User: The surface in question is mostly helix, crowded with charged side chains and a few aromatic ones, with a short strand near the chain's end beside it. It belongs to a phage tail assembly chaperone-like domain-containing protein from unclassified Pseudomonas, and a nanobody covers it. These are the two starting sequences.
Target: MPALVDVADQDDERAADEERYWRDTEIESIKWLRERHRDETEQAQKNTLTVDQYKELLAYIQTLRDWPQLEGFPGAEHRPVAPPWIAEHIRSGH
Starting nanobody: QVQLAESGGGLVQAGGSLRLSCAASGRIDSSSPMGWFRQAPGKERDFVAGIVGSGDKTYYADSVKGRFTITRDNYKNTLYLQMDSLKPEDTAVYYCKGIFPDWSSGRAYVVWGQGTLVTVSS

Predicted starting complex, target first:
């Protein structure tokens, strides 16, 4: 396009920036669970997450970090899938 | 839980500027991802700008990059959107979004404000 960028090109660029924002937001929203688990372990307290949940959390965080390099990026329908139990720790404020 | 309230919307001519504010009822900091979204009549709510992480990493939709600037003031618990070089296509209701952990419940909450209308006339 010599003088104009069509709508489809702009939507693709918007999608990538939005997906990076989503990825960073998702990491920030769940990494407190990792920090809580570490604190509980260091203080010899009963962990809120099971060992398996903690492992799943760490793997999910790493997959999120890699999202821009994964197949399907920046298609929102191809986003990394959270472990099902994570939804219990993220709630709408409405 | 934290509540968000937007202000600063209004009617402005193309080429003009507005500054939107989003006041939070509680502490905001690098652990509270925040962003601005907008919804034009008959359209889905679209991403505009976001601010995330301890370094205040910012992201912008391509359509606003270079014209809009997102910032936050953790002392005032307020998120801002400076909008310069406004175009009629920027006309929309603008929404503030944040994610806030509640350590006592062990949960995090996604919170939206009620929105502020921006109208850009040609």
How does the nanobody sit there?

Expert: Both chains are numbered sequentially from their first residue. Structures and changes in binding alike are computed here, not measured. In the starting model, the binder's Y59 and V52 (CDR2) and P33 (CDR1) cover the target's helix around Y21 and D24. The tip of CDR3 reaches W32 further along that helix, while binder residues 108 and 110 pair backbone to backbone with the target's strand at H89, R91 and G93.

User: Take W103Y/R107V first, both in CDR3. What do the old residues do?

Expert: W103 lies against the target's W32. R107 covers H89 and R91, and its side chain hydrogen-bonds to the backbone of E88, but it also sets a positive charge near R91. With both edits, the design is predicted to bind far more tightly, so W103Y/R107V is carried forward. Y103 now touches R36 and hydrogen-bonds to D39, while V107 still covers H89 and R91. Removing the clash of like charges at R91 probably helps, though the two edits aren't separated.

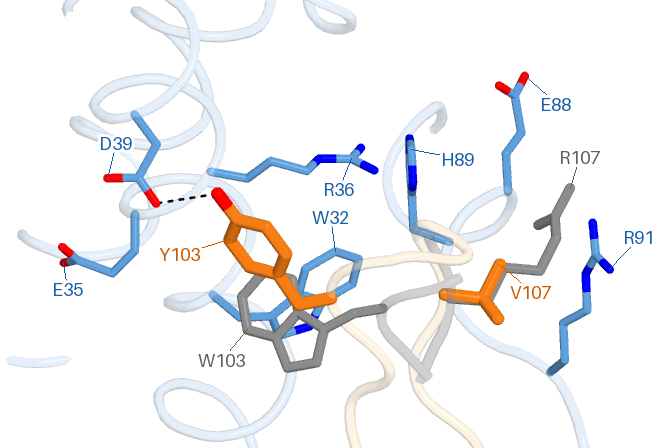
Close-up of W103Y/R107V, with the old side chains gray, the new ones orange and the target's residues, including W32, R36, H89 and R91, blue. Only one of the repeated predictions is pictured each time, with dashes for its possible hydrogen bonds; the text counts only contacts that most of the models share.

User: Next is S105A, also in CDR3. Is S105 in contact with anything?

Expert: Only lightly, with the target's R36. Predicted affinity is higher with alanine, and S105A joins the running best. A105 makes no steady contact with the target, so the contacts don't explain the gain.

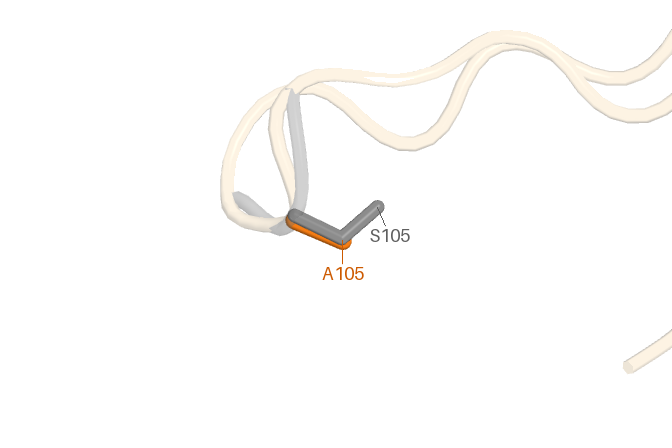
Close-up of S105A, with no target residue near enough to be drawn.

User: What about G55D/V110I, one edit in CDR2 and one in CDR3?

Expert: G55 has no steady contact. V110 pairs through its backbone with the target's R91 and G93. Predicted affinity is about the same, and the running best stays as it is. D55 also touches nothing steadily; I110 keeps the backbone pairing and reaches I90. An extra greasy contact at the strand seems to add little.

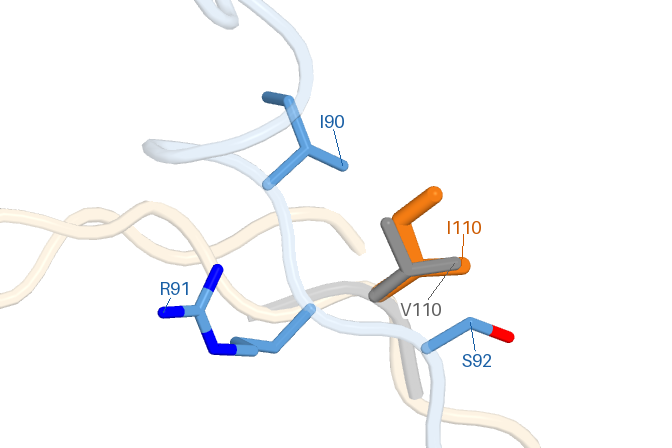
Close-up of V110I beside the target's I90, R91 and S92.

User: And V110I by itself, without the CDR2 edit?

Expert: The old residue is the same V110, held by backbone bonds to R91 and G93. This round is another near tie in predicted binding, so V110 stays. I110 again keeps those bonds and adds I90. Valine and isoleucine are both greasy and similar in shape, which probably explains why they are interchangeable here.

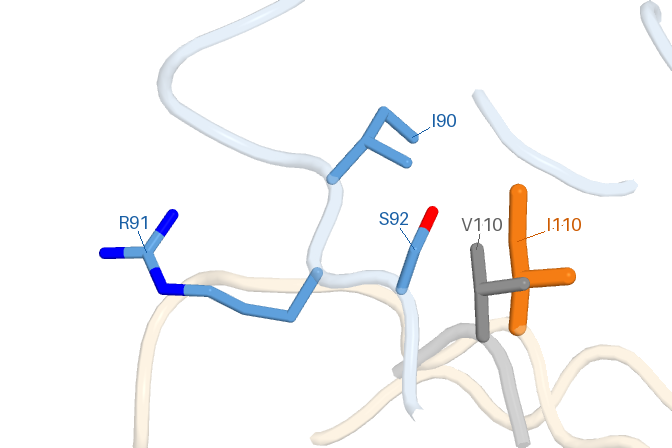
Close-up of V110I with the target's I90, R91 and S92.

User: Now P101I, at the tip of CDR3. What does the proline touch?

Expert: It rests on the target's W32. The swap leaves predicted affinity essentially unchanged, and P101 is kept. I101 rests on W32 too, so one greasy contact appears to replace another.

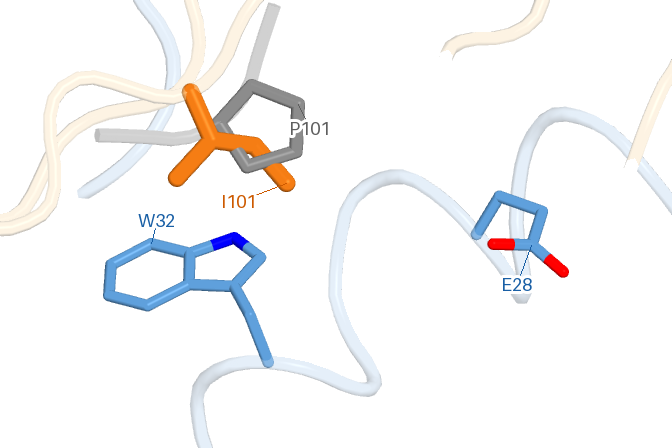
Close-up of P101I near the target's E28 and W32.

User: The next round pairs V107L with A108V. Where do those two start from?

Expert: V107 covers the target's H89 and R91; A108 bonds backbone to backbone with the same two residues. The pair is predicted to bind more weakly and is dropped. L107 keeps its contacts, and V108 keeps its backbone bonds while gaining S29 and W32. More contact without tighter binding hints that the added bulk fits poorly, but the contacts alone don't settle it.

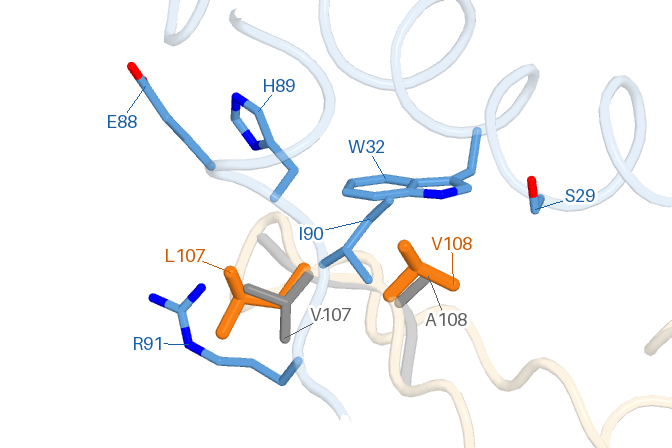
Close-up of V107L/A108V with the target's S29, W32, H89 and R91 among the residues drawn.

User: Then Y59N/Y109I, which changes a tyrosine in CDR2 and another in CDR3.

Expert: Y59 lies across D17, R20, Y21 and D24 of the target's helix and hydrogen-bonds to D24. Y109 touches R91. Without both tyrosines, the design is predicted to bind far more weakly, and neither edit is kept. The model no longer places the binder reliably, so no new contacts can be read. Asparagine is much smaller than tyrosine and has no ring, a likely part of the loss, though Y109I may contribute.

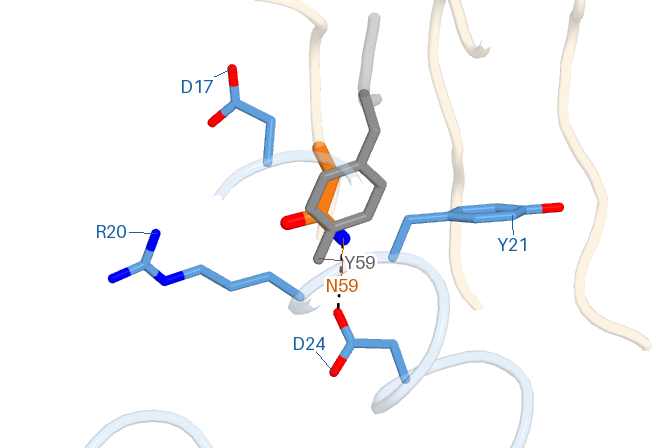
Close-up of Y59N with the target's D17, R20, Y21 and D24.

User: How does V52I/Y59R do, with both edits in CDR2?

Expert: V52 touches the target's Y21 and D24, and Y59 has the broad helix contact just described. Predicted affinity is far lower, so both old residues remain. I52 keeps V52's contacts. R59 forms a salt bridge with D24 but also sits near the positive R20 and R23, and the neighboring Y60 loses its backbone hydrogen bond to D17. The repulsion from those arginines may outweigh the new salt bridge.

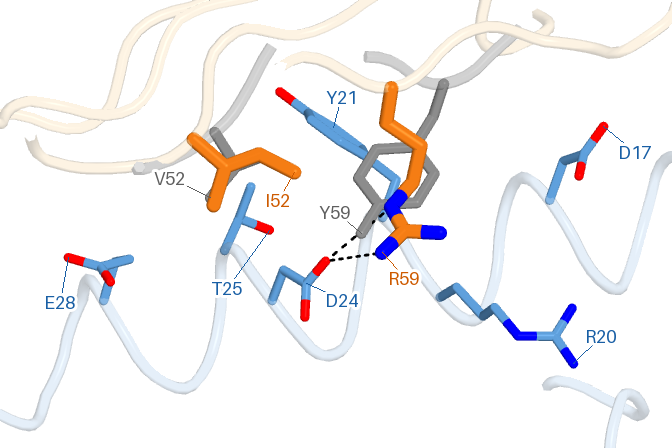
Close-up of V52I/Y59R with the target's D17, R20, Y21 and D24 among the residues drawn.

User: Back to CDR3 for Y103I. What would the tyrosine give up?

Expert: Its contact with the target's R36 and its hydrogen bond to D39. Even so, this edit is predicted to make almost no difference, and Y103 stays. I103 turns to W32 instead. A greasy contact there may make up for the lost polar one.

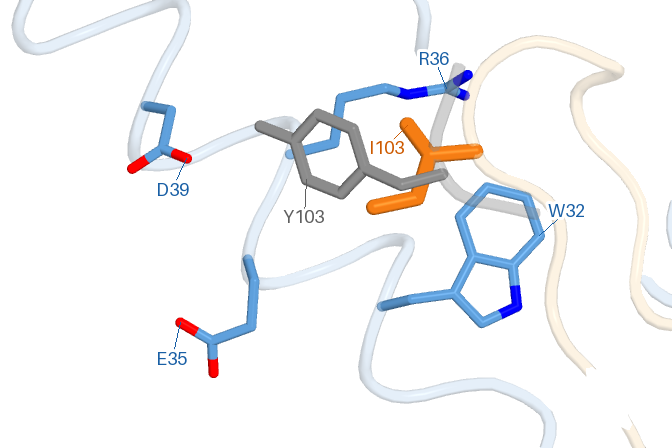
Close-up of Y103I with the target's W32, E35, R36 and D39.

User: The following round joins I99S and G106Q, both in CDR3.

Expert: I99 is in contact with the target's T25 and S29, and G106 makes a backbone hydrogen bond to H89. Together the edits are predicted to bind more weakly, so the running best is unchanged. S99 hydrogen-bonds to S29, while Q106 touches W32 and hydrogen-bonds to R36, but the backbone bond to H89 is gone. The new polar contacts apparently don't repay the lost ones, and the round can't say which edit costs more.

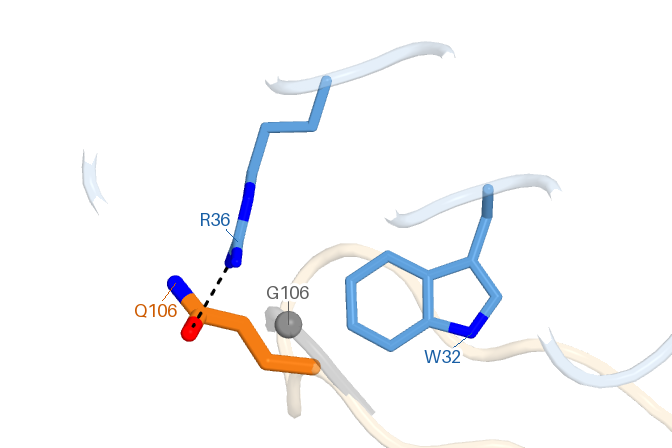
Close-up of G106Q with the target's W32 and R36.

User: Y59 comes up again, this time as Y59S/I99L.

Expert: Y59 still spans D17, R20, Y21 and D24 on the target, and I99 still touches T25 and S29. The result is a large drop in predicted affinity, and both edits are set aside. S59 reaches only Y21, L99 only S29, and Y60 loses its backbone bond to D17. The binder's K57 now pairs with D24 but sits near the like-charged R23. Serine is probably too small to replace the tyrosine's broad contact.

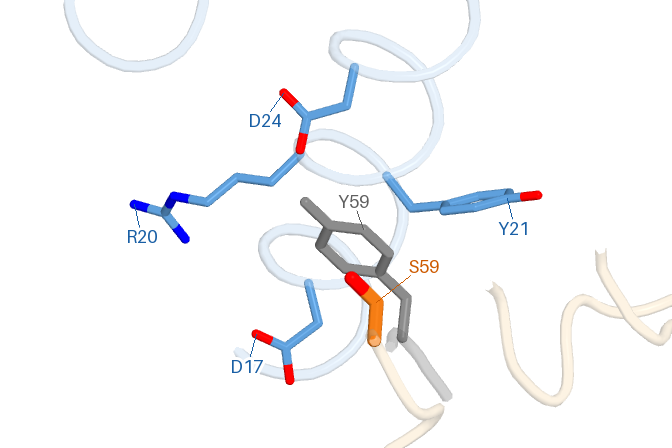
Close-up of Y59S with the target's D17, R20, Y21 and D24.

User: And V52L/Y59P?

Expert: V52 begins on the target's Y21 and D24, next to Y59's wide contact. This pair, too, is predicted to bind far more weakly, and nothing is carried forward. L52 keeps only D24, and P59 has no steady contact. The losses spread: P33 leaves T25, while M34 and Y60 lose their backbone bonds to Y21 and D17. Proline has neither the aromatic ring nor the hydroxyl of tyrosine, which fits the lost grip on the helix.

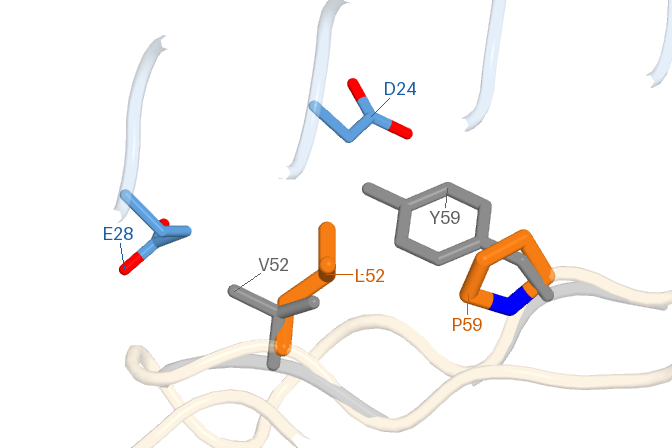
Close-up of V52L/Y59P near the target's D24 and E28, with the old binder laid onto the new pose.

User: Now two neighbors in CDR3, Y109P/V110I.

Expert: Y109 touches the target's R91, and V110 holds R91 and G93 through its backbone. Predicted affinity is lower, so Y109 and V110 both stay. P109 only grazes S92. I110 touches R91 but loses its backbone bonds, V107 comes away from H89 and R91, and A108 loses its bond to R91. V110I alone changes little, so suspicion falls on proline, whose backbone has no NH to offer and suits strand pairing poorly.

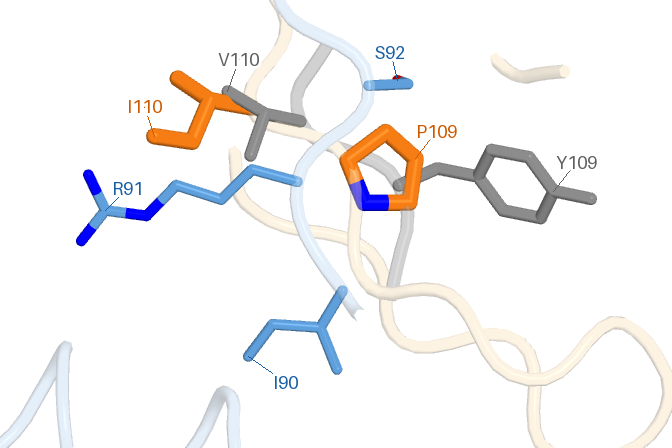
Close-up of Y109P/V110I with the target's I90, R91 and S92.

User: What happens with A108L/Y109I?

Expert: The old A108 pairs with the backbone of H89 and R91, and Y109 touches R91. The double edit is predicted to bind far more weakly and goes no further. L108 keeps its backbone bonds and adds S29, W32 and I90. I109 makes only slight contact with the strand, and I99 loses S29. As with valine, a larger side chain at 108 gains contacts without a better prediction, so crowding is a plausible cause, with Y109I's share unknown.

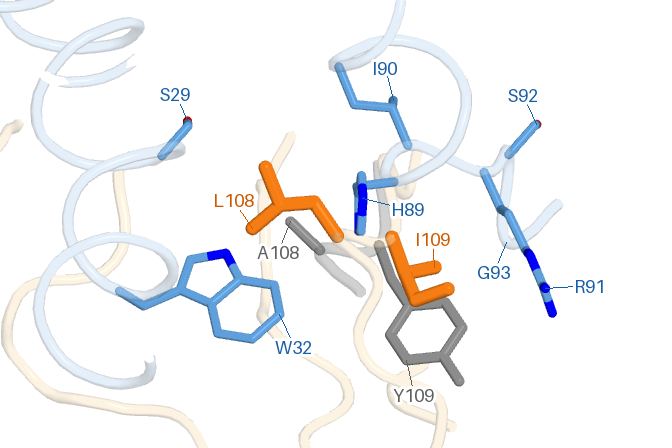
Close-up of A108L/Y109I with the target's S29, W32, I90 and R91 among the residues drawn.

User: P101I returns, now joined with Y109V. What is at stake?

Expert: P101's contact with the target's W32 and Y109's with R91. The pair is predicted to bind more tightly, and P101I/Y109V enters the running best. I101 now touches S29 as well as W32, Y103 gains a backbone hydrogen bond to R36, and A108 reaches S29. V109 only skims the strand. P101I alone makes little difference, so the gain seems to need Y109V, alone or in combination. A smaller side chain at 109 may let the loop settle closer.

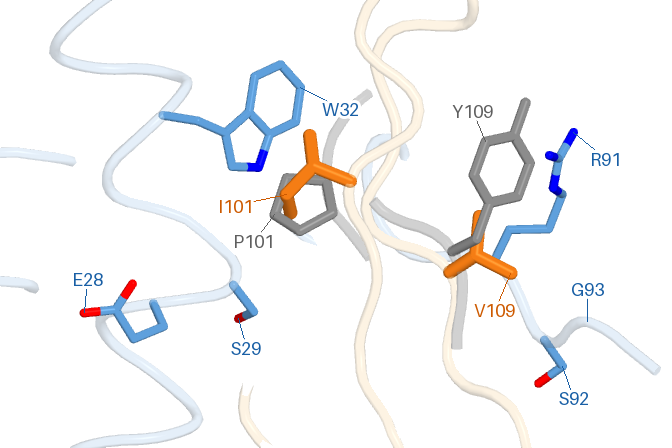
Close-up of P101I/Y109V with the target's S29, W32 and R91 among the residues drawn.

User: With isoleucine now at 101, how does I101N compare?

Expert: I101 touches the target's S29 and W32. Asparagine is predicted to bind more weakly, so I101 stays. N101 still touches W32 but not S29, and Y103 loses its backbone bond to R36. A polar amide is likely a poorer partner for the greasy face of W32.

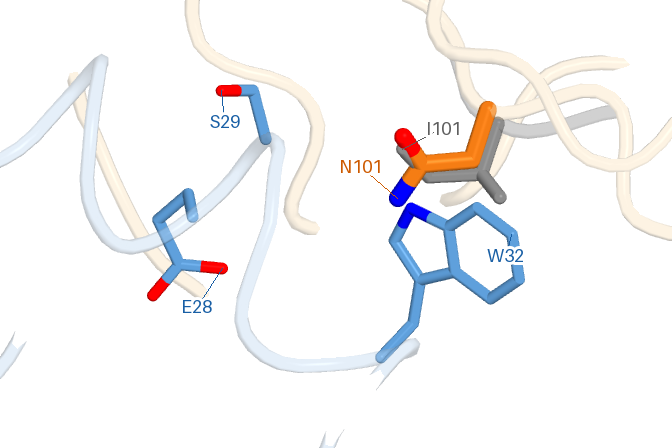
Close-up of I101N with the target's E28, S29 and W32.

User: And I101M, which keeps that position greasy?

Expert: The starting contacts are the same, S29 and W32. Predicted affinity is again lower, and the isoleucine is retained. M101 holds W32 but loses S29. Greasiness alone doesn't seem to be enough; methionine's longer, more flexible chain may fit less well.

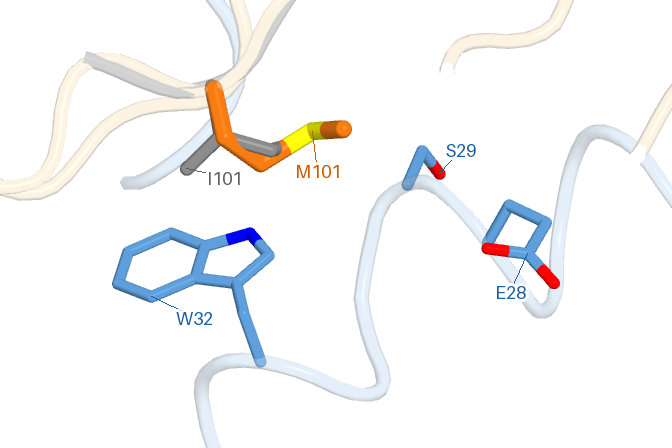
Close-up of I101M with the target's E28, S29 and W32.

User: What about V111N, at the end of CDR3?

Expert: V111 just brushes the target's G93. The edit is predicted to leave binding about where it was, and V111 stays. N111 brushes G93 and H94. With so little contact either way, the side chain here probably matters little.

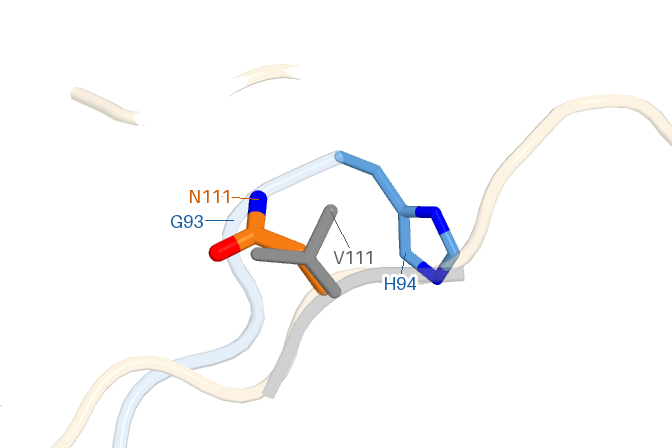
Close-up of V111N with the target's G93 and H94.

User: Where does that leave the design?

Expert: The overall best is the start plus W103Y/R107V, S105A and P101I/Y109V. It is predicted to bind far more tightly than the starting nanobody, though whether it really binds is unknown.
Final nanobody: QVQLAESGGGLVQAGGSLRLSCAASGRIDSSSPMGWFRQAPGKERDFVAGIVGSGDKTYYADSVKGRFTITRDNYKNTLYLQMDSLKPEDTAVYYCKGIFIDYSAGVAVVVWGQGTLVTVSS

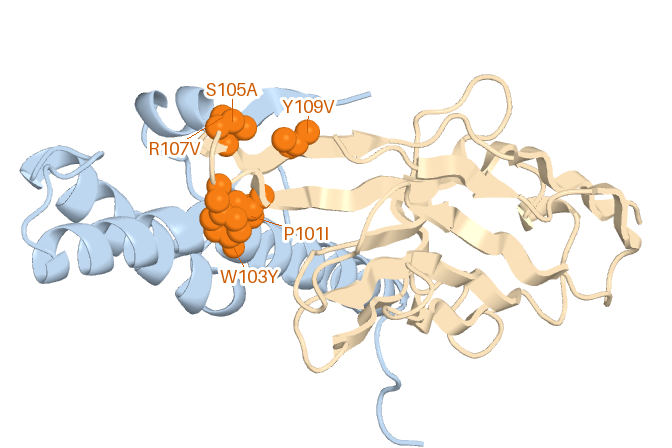
The whole final complex, with the target pale blue, the binder pale orange and the side chains that differ from the start shown as orange spheres.

User: So what does this target want from a binder?

Expert: The predictions favor a tyrosine at 59, lying on the helix at D17, R20, Y21 and D24. Asparagine, arginine, serine and proline all come with large losses there, though each arrives with a second edit. V52 and I99 support the same helix; their replacements appear only in losing pairs, so keeping them is the cautious choice.

At 101, facing W32 and S29, isoleucine is favored over asparagine and methionine once valine is at 109. Position 103 is more forgiving, since tyrosine and isoleucine come out alike.

Along the strand, the predictions favor keeping the backbone pairing at 108 and 110, with small alanine at 108 and valine or isoleucine at 110. Valine at 107 covers H89 and R91 without adding positive charge. Valine at 109 belongs to a favored pair, while proline and isoleucine appear there only in losing ones. G106 is best left alone, because its one replacement loses the backbone bond to H89, again in a pair.

What to avoid, then, is extra positive charge beside R20, R23 or R91, bulk at 108, and proline within the strand pairing. New contacts are also no guarantee: several edits gain them and are still predicted to bind more weakly.